# Mutating a helical minibinder against a Chloroflexota monooxygenase

A lysine stands out on one helix of the target, a monooxygenase from Chloroflexota, and both helices of a 76-residue minibinder close around it. The structures and outcomes described here all come from computation, and none has been checked by experiment.

Target sequence: MIAALVLFGNGDGMPQSDAVSRFETTAPNYRGRAGLHAKAYIYAEDGADLGGFYLWESREAAEAVYTDEWKAKAATLYGTPPDIRYFDVPVFIDNLSPTKEAR

Starting binder: GPNAPLTPKERRYIQRMIPKTIQQIRTLKEMLAKAEAGEYEKMTEAQRQEFIQELRDAIRFLQQWLRDLIAKLRGQ

Predicted structure:
């Protein structure tokens, strides 16, 4: 499992409500996406950045999405190129998924 | 509401964002034309069709967004 932090600088001062409208346009692309465990759309508390935090099964699954074409579309949609930083996830705790006995 | 007076900060933001939104729409339409013509050679057919749909959705959203921005400014 690998985490990806994808950040766009918010130089235009886009308020969070406007950012959410743009996020919602992209959200269908990630519902049920193979190799994606979870995605959180994020907006910095100081408003300086916006983007997404992703949990991927593998680096290969992430890179299949973060293509040059995806980066170009994202840069256009948010007005600046994305900054992508990867993190290994050696320990993962999921409090949102029910236990097998709770199914 | 949509008829409330804009603050000076809101007005300046809308005035900046209108020409930027117009340019964003143009750039996405250029990407869409390339995708439809098969000019993204590294894509599989499935990837290309997905990208086309994503571009169409983004363009439709921004076109409506632009209309809303213009209406807010002209309603002042």
């Amino acid at each position: 499992m690998i985490a990806a932090l994808v950040l766009f600088g918010n130089g235009d001062g886009m308020p969070q409500s406007d950012a959410v409208s743009r996020f919602e346009t992209t959200a269908p692309n990630y519902r049920g996406r193979a190799g994606l465990h979870a995605k959180a759309y994020i907006y910095a508390e100081d408003g300086a950045d916006l983007g997404g935090f992703y949990l991927w099964e593998s680096r290969e699954a992430a890179e299949a999405v973060y293509t040059d074409e995806w980066k170009a579309k994202a840069a256009t949609l948010y007005g600046t190129p994305p900054d992508i930083r990867y993190f290994d996830v050696p320990v993962f705790i999921d409090n949102l998924s029910p236990t097998k006995e709770a199914r | 509401g949509p008829n409330a007076p804009l603050t000076p900060k809101e007005r300046r933001y809308i005035q900046r964002m209108i020409p930027k939104t117009i340019q964003q729409i143009r750039t996405l339409k250029e990407m869409l034309a390339k995708a439809e013509a098969g000019e993204y050679e590294k894509m599989t057919e499935a990837q290309r069709q997905e990208f086309i749909q994503e571009l169409r959705d983004a363009i439709r959203f921004l076109q409506q967004w632009l209309r809303d921005l213009i209406a807010k400014l002209r309603g002042q």

The lysine is target K73. Binder helix 1 runs from the target's D12–P15 loop to T76 and A72, a connecting loop passes target E69, and helix 2 lies along the target's D18–N29 helix. Each design mutates the best binder so far, called the working design.

## K20E + T27V

In binder helix 1, K20 forms a salt bridge with target D12, and T27 rests against target T76. With both mutations, the predicted outcome for binding is a steep decline. No reliable pose emerges. Placing a carboxylate beside D12 probably turns attraction into repulsion, though T27V may contribute.

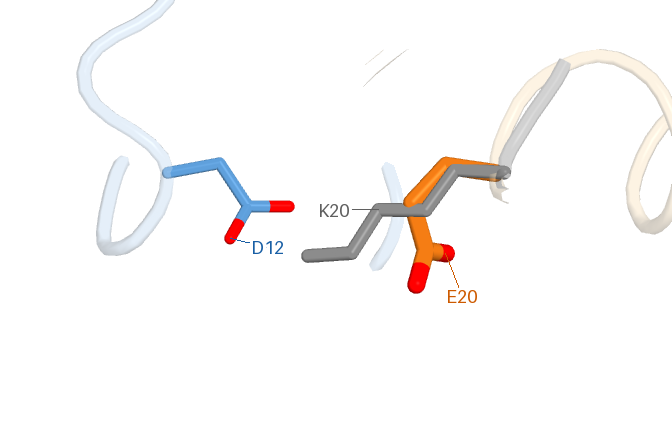
K20E beside target D12, with the old side chain in gray, the new one in orange and the target in blue. Only one of the repeated predictions is pictured each time, with dashes for its possible hydrogen bonds; the discussion ignores those that don't recur across predictions.

## Y13M + E54A

Binder Y13, in helix 1, covers target M14 and P15 and hydrogen-bonds to D18. Binder E54, in helix 2, touches target N29 and pairs with K73. The double mutant is a much weaker predicted hit than the working design. It cannot be placed with confidence, perhaps because each helix loses an anchor: methionine lacks the ring and hydroxyl, and alanine has little reach.

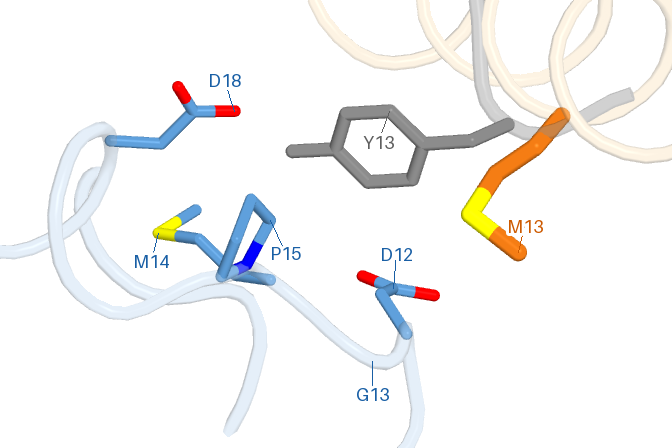
Y13M laid onto the earlier pose, near target M14, P15 and D18.

## Y13S + L28I

Binder Y13 changes along with L28, which lies against target K73 and T76 from helix 1. The pair appears strongly unfavorable to modelled binding. S13 makes no lasting contact, I28 keeps only T76, and binder R16, M17 and K20 all let go of target D12. The tyrosine may hold that whole stretch of helix against the loop.

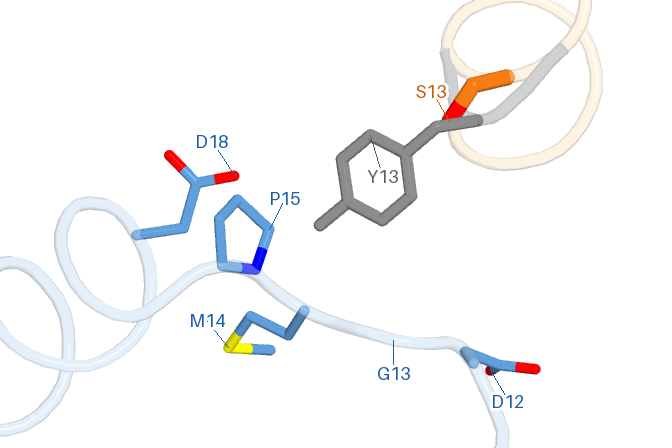
Y13S near target D12, M14, P15 and D18.

## M43L + A58D

Binder M43, in the loop, touches target E69, while A58 in helix 2 has no stable contact. According to the prediction, this variant binds better, and it becomes the working design. D58 forms a salt bridge with target K73 and touches L77, and L43 reaches target T67 as well as E69. Binder K42 also pairs with target D68, and binder Q47 hydrogen-bonds to the backbone of target A64. A second acid beside K73 is a plausible benefit, although this design cannot separate the two mutations.

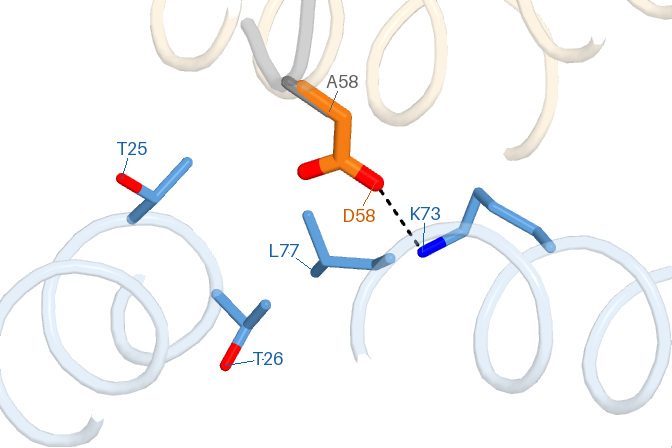
A58D among target T25, T26, K73 and L77.

## Y13S + L55Q

Binder Y13 again gives up its ring over target M14 and P15, this time with a change at L55, a helix 2 neighbor of target K73. With these mutations, engagement will likely be severely impaired. S13 only grazes target D12, and binder R16 loses its hydrogen bond there. Q55 still meets K73, but binder F51 and E54 no longer lie against it, and E54 gains a hydrogen bond to target N29. Both patches seem to loosen.

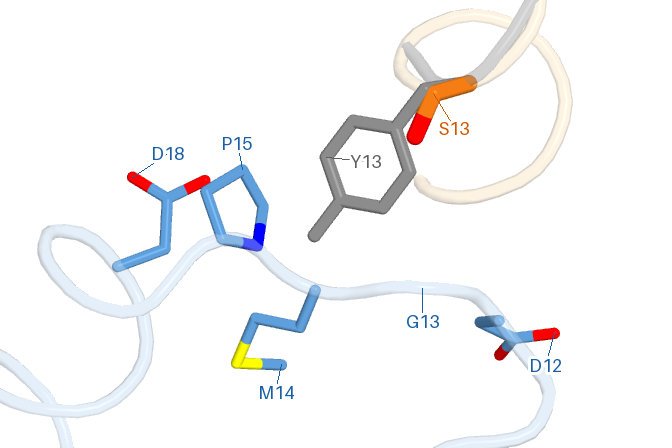
Y13S beside target D12, M14, P15 and D18.

## E30A + E41K

Neither binder E30, in helix 1, nor E41, in the loop, keeps contact with the target. Together the mutations are predicted to be neutral for binding, and they are not kept. The new side chains also stay clear, which probably explains why the change in charge matters so little.

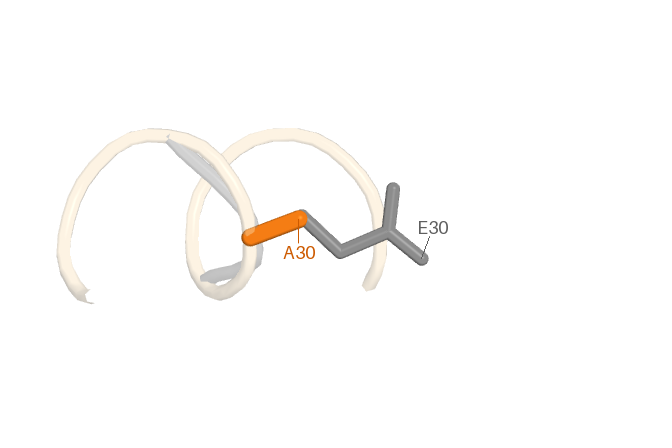
E30A, with no target residue close enough to draw.

## F51R + L62I

In binder helix 2, F51 lies across target E69 and K73, and L62 meets target L77. The computed result is a large decline in binding. R51 hydrogen-bonds to the backbone of target V65 but sits near the like charge of target R33. I62 shifts to target R22, and binder D58 leaves L77. Charge repulsion and rearranged packing probably outweigh the new contacts.

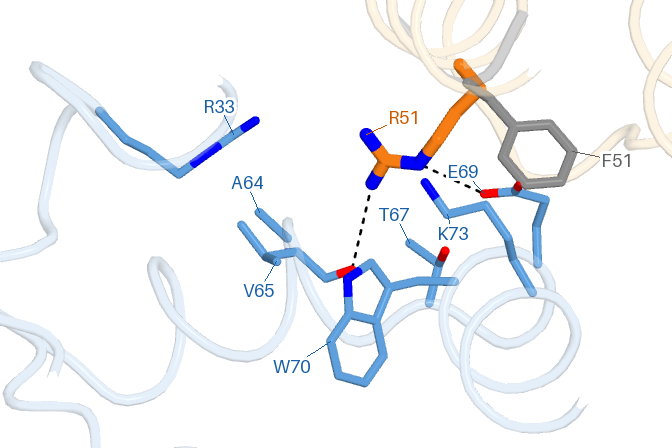
F51R among target R33, V65, E69 and K73.

## R16E + F61K

Binder R16 hydrogen-bonds to the backbone of target D12, and F61 in helix 2 spans target S21, R22 and T25. This binder is a weaker predicted hit than the working design. E16 loses contact and K61 retains only T25, although binder Q24 and L62 pick up R22. Glutamate cannot donate arginine's hydrogen bond, and lysine is probably a poor substitute for a flat ring beside a target arginine.

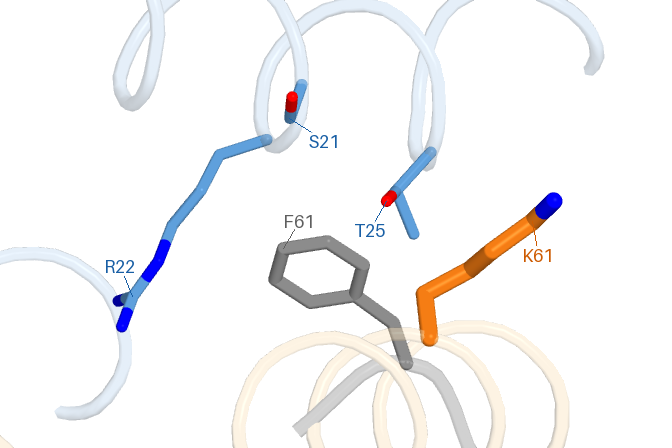
F61K against target S21, R22 and T25.

## Q24Y + W65Q

Binder Q24, in helix 1, touches target T76 and hydrogen-bonds to its backbone. Binder W65, in helix 2, rests on target D18 and R22. In the model, the mutations seem unfavorable to binding. Y24 still touches T76 but loses the hydrogen bond, and Q65 only brushes its two partners. Either the lost bond or the lost aromatic surface could be responsible.

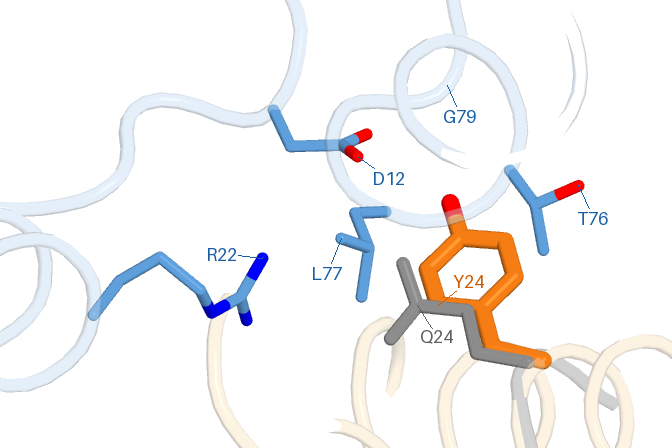
Q24Y near target R22, T76 and L77.

## Y13E + L28F

These mutations replace binder Y13, over the target's M14–P15 loop, and L28, beside target K73 and T76. The prediction has this variant binding far worse than the working design. F28 adds target L77, but E13 makes no lasting contact, and binder R16, M17 and K20 again release target D12. The recurring pattern points to the missing tyrosine, perhaps aggravated by an acid near target D12 and D18.

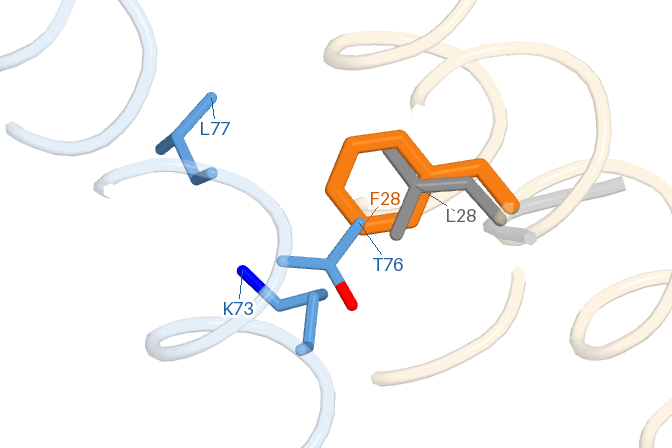
L28F beside target K73, T76 and L77.

## L28V + L62A

Binder L28 meets target K73 and T76, and L62 meets target L77. If both are shortened, engagement will likely be impaired. V28 reaches only T76, and A62 loses contact. The smaller side chains presumably leave gaps along this target helix.

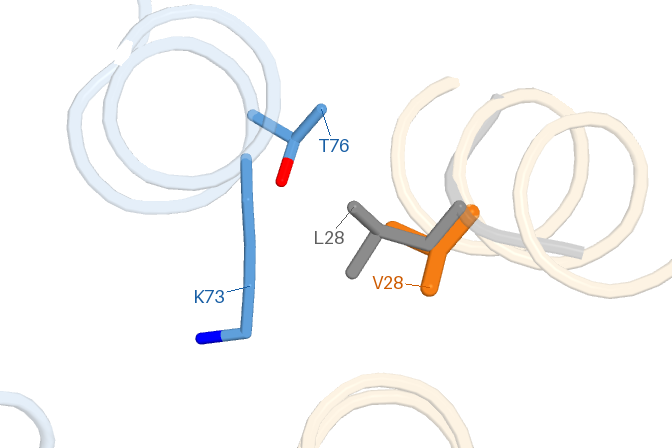
L28V next to target K73 and T76.

## L43H + F51D

Binder L43 touches target T67 and E69, and F51 covers target E69 and K73. The pair is predicted to be detrimental to binding. H43 keeps only E69, D51 makes no stable contact, and the links from binder K42 and Q47 disappear. Position 51 appears to prefer a ring lying over the target's side-chain carbons to a charge of either sign.

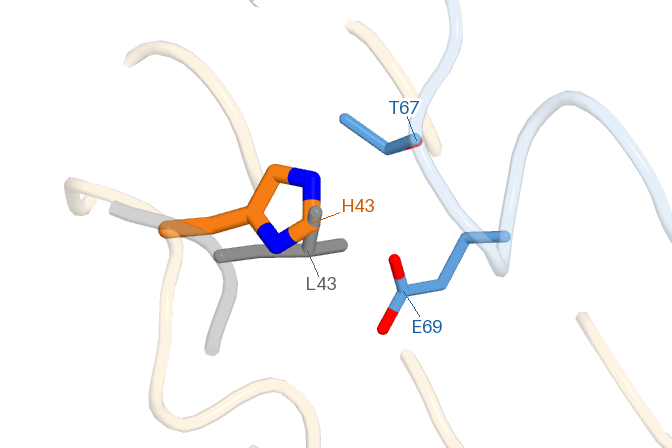
L43H beside target T67 and E69.

## L28K + E54A

Binder L28 and E54 both touch target K73, and E54 also forms a salt bridge with it. The predicted outcome is a sharp decline in binding. The model finds no dependable pose. A positive charge arrives beside K73 just as an acid is removed, which may make the site especially hostile.

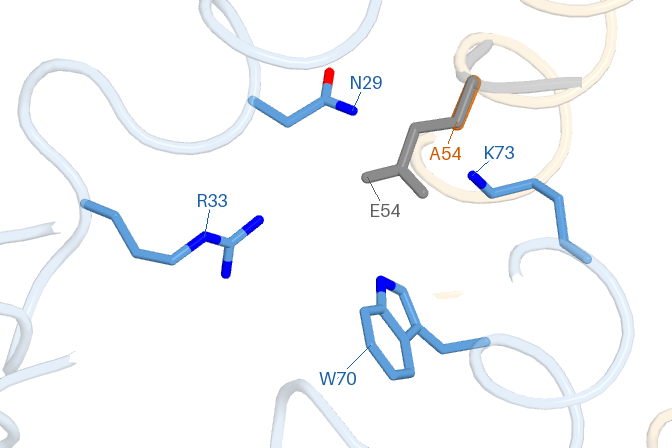
E54A laid onto the earlier pose, near target N29, R33, W70 and K73.

## M17F + E54M

Binder M17, in helix 1, touches target D12, while E54 lies between target N29 and K73. The variant is a predicted hit comparable to the working design, which stays unchanged. F17 adds target M14, and M54 keeps both neighbors without a salt bridge. Unless F17 hides a loss, reach matters more than charge at position 54, consistent with both E54A designs.

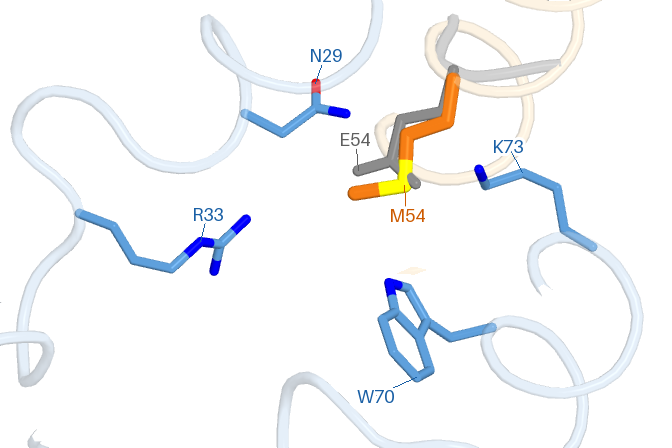
M54 replacing E54 among target N29, R33, W70 and K73.

## N3G + L43M

Binder N3, in the N-terminal loop, is away from the interface, and L43 touches target T67 and E69. These mutations seem inconsequential for predicted binding and are not kept. M43 retains only E69, and binder Q47 loses its hydrogen bond. Since restoring methionine costs little, A58D probably supplied most of the earlier gain.

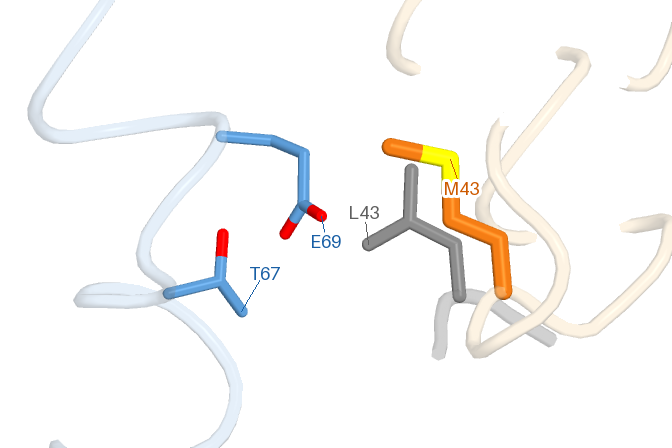
L43M near target T67 and E69.

## K42A + L62K

Binder K42 pairs with target D68, and L62 rests against target L77. By the prediction, this variant binds worse than the working design. A42 only skims target E69, and K62 still reaches L77 but brings positive charge near target R22. The lost salt bridge and the added repulsion could each contribute.

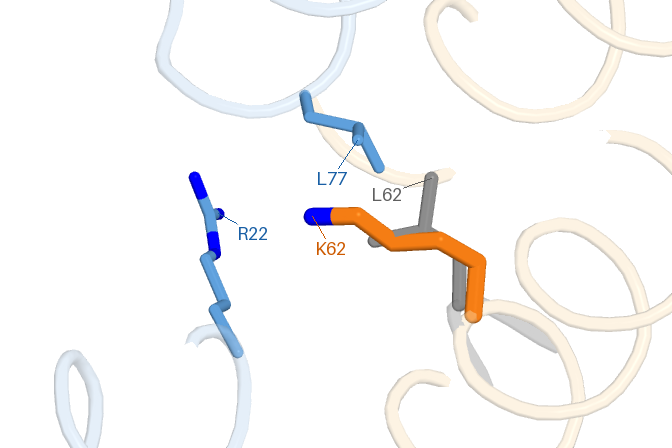
L62K between target R22 and L77.

## E54Q + W65Y

Binder E54 touches target N29 and pairs with K73, and W65 lies on target D18 and R22. With both mutations, engagement will likely be enhanced, so this becomes the working design. Q54 keeps both neighbors, while binder D58 still supplies the salt bridge to K73. Y65 preserves the ring contacts and adds a hydrogen bond to D18. That bond may explain the gain, but neither mutation is tested alone.

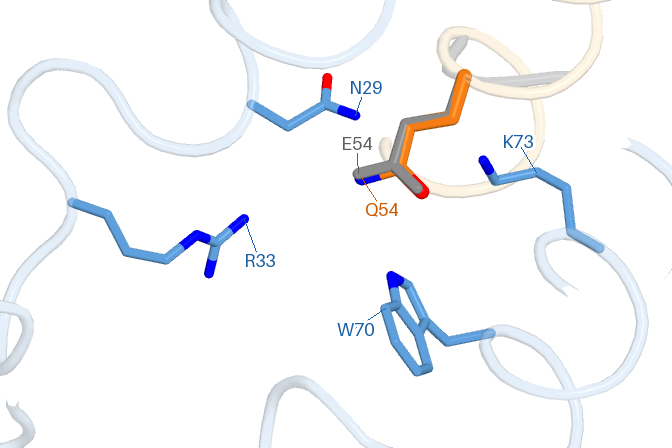
E54Q among target N29, R33, W70 and K73.

## The final design

The best design carries M43L + E54Q + A58D + W65Y. Its predicted binding is far better than that of the starting binder, and its interface is modelled with confidence.

Final binder: GPNAPLTPKERRYIQRMIPKTIQQIRTLKEMLAKAEAGEYEKLTEAQRQEFIQQLRDDIRFLQQYLRDLIAKLRGQ

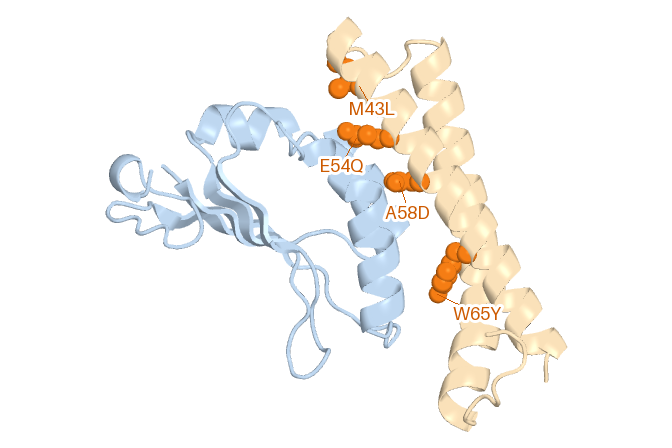
The final complex, with the target in pale blue, the binder in pale orange and the side chains that differ from the start as orange spheres.

## What this target wants

Around target K73, the predictions favor an acid at binder position 58, nonpolar L28, F51 and L55, and a long side chain at 54 that need not be charged. Along the target's D12–P15 loop, they favor binder Y13, supported by R16 and K20. On the target's D18–T25 stretch, they favor rings at binder 61 and 65, with tyrosine at 65 able to bond to D18. Binder Q24 and L62 suit target T76 and L77, and binder K42 complements target D68.

The predictions disfavor replacing binder Y13, shrinking the contact leucines, placing acids near target D12, and placing positive charges near target R22, R33 or K73. Because the mutations come in pairs, these preferences for individual positions remain inferences.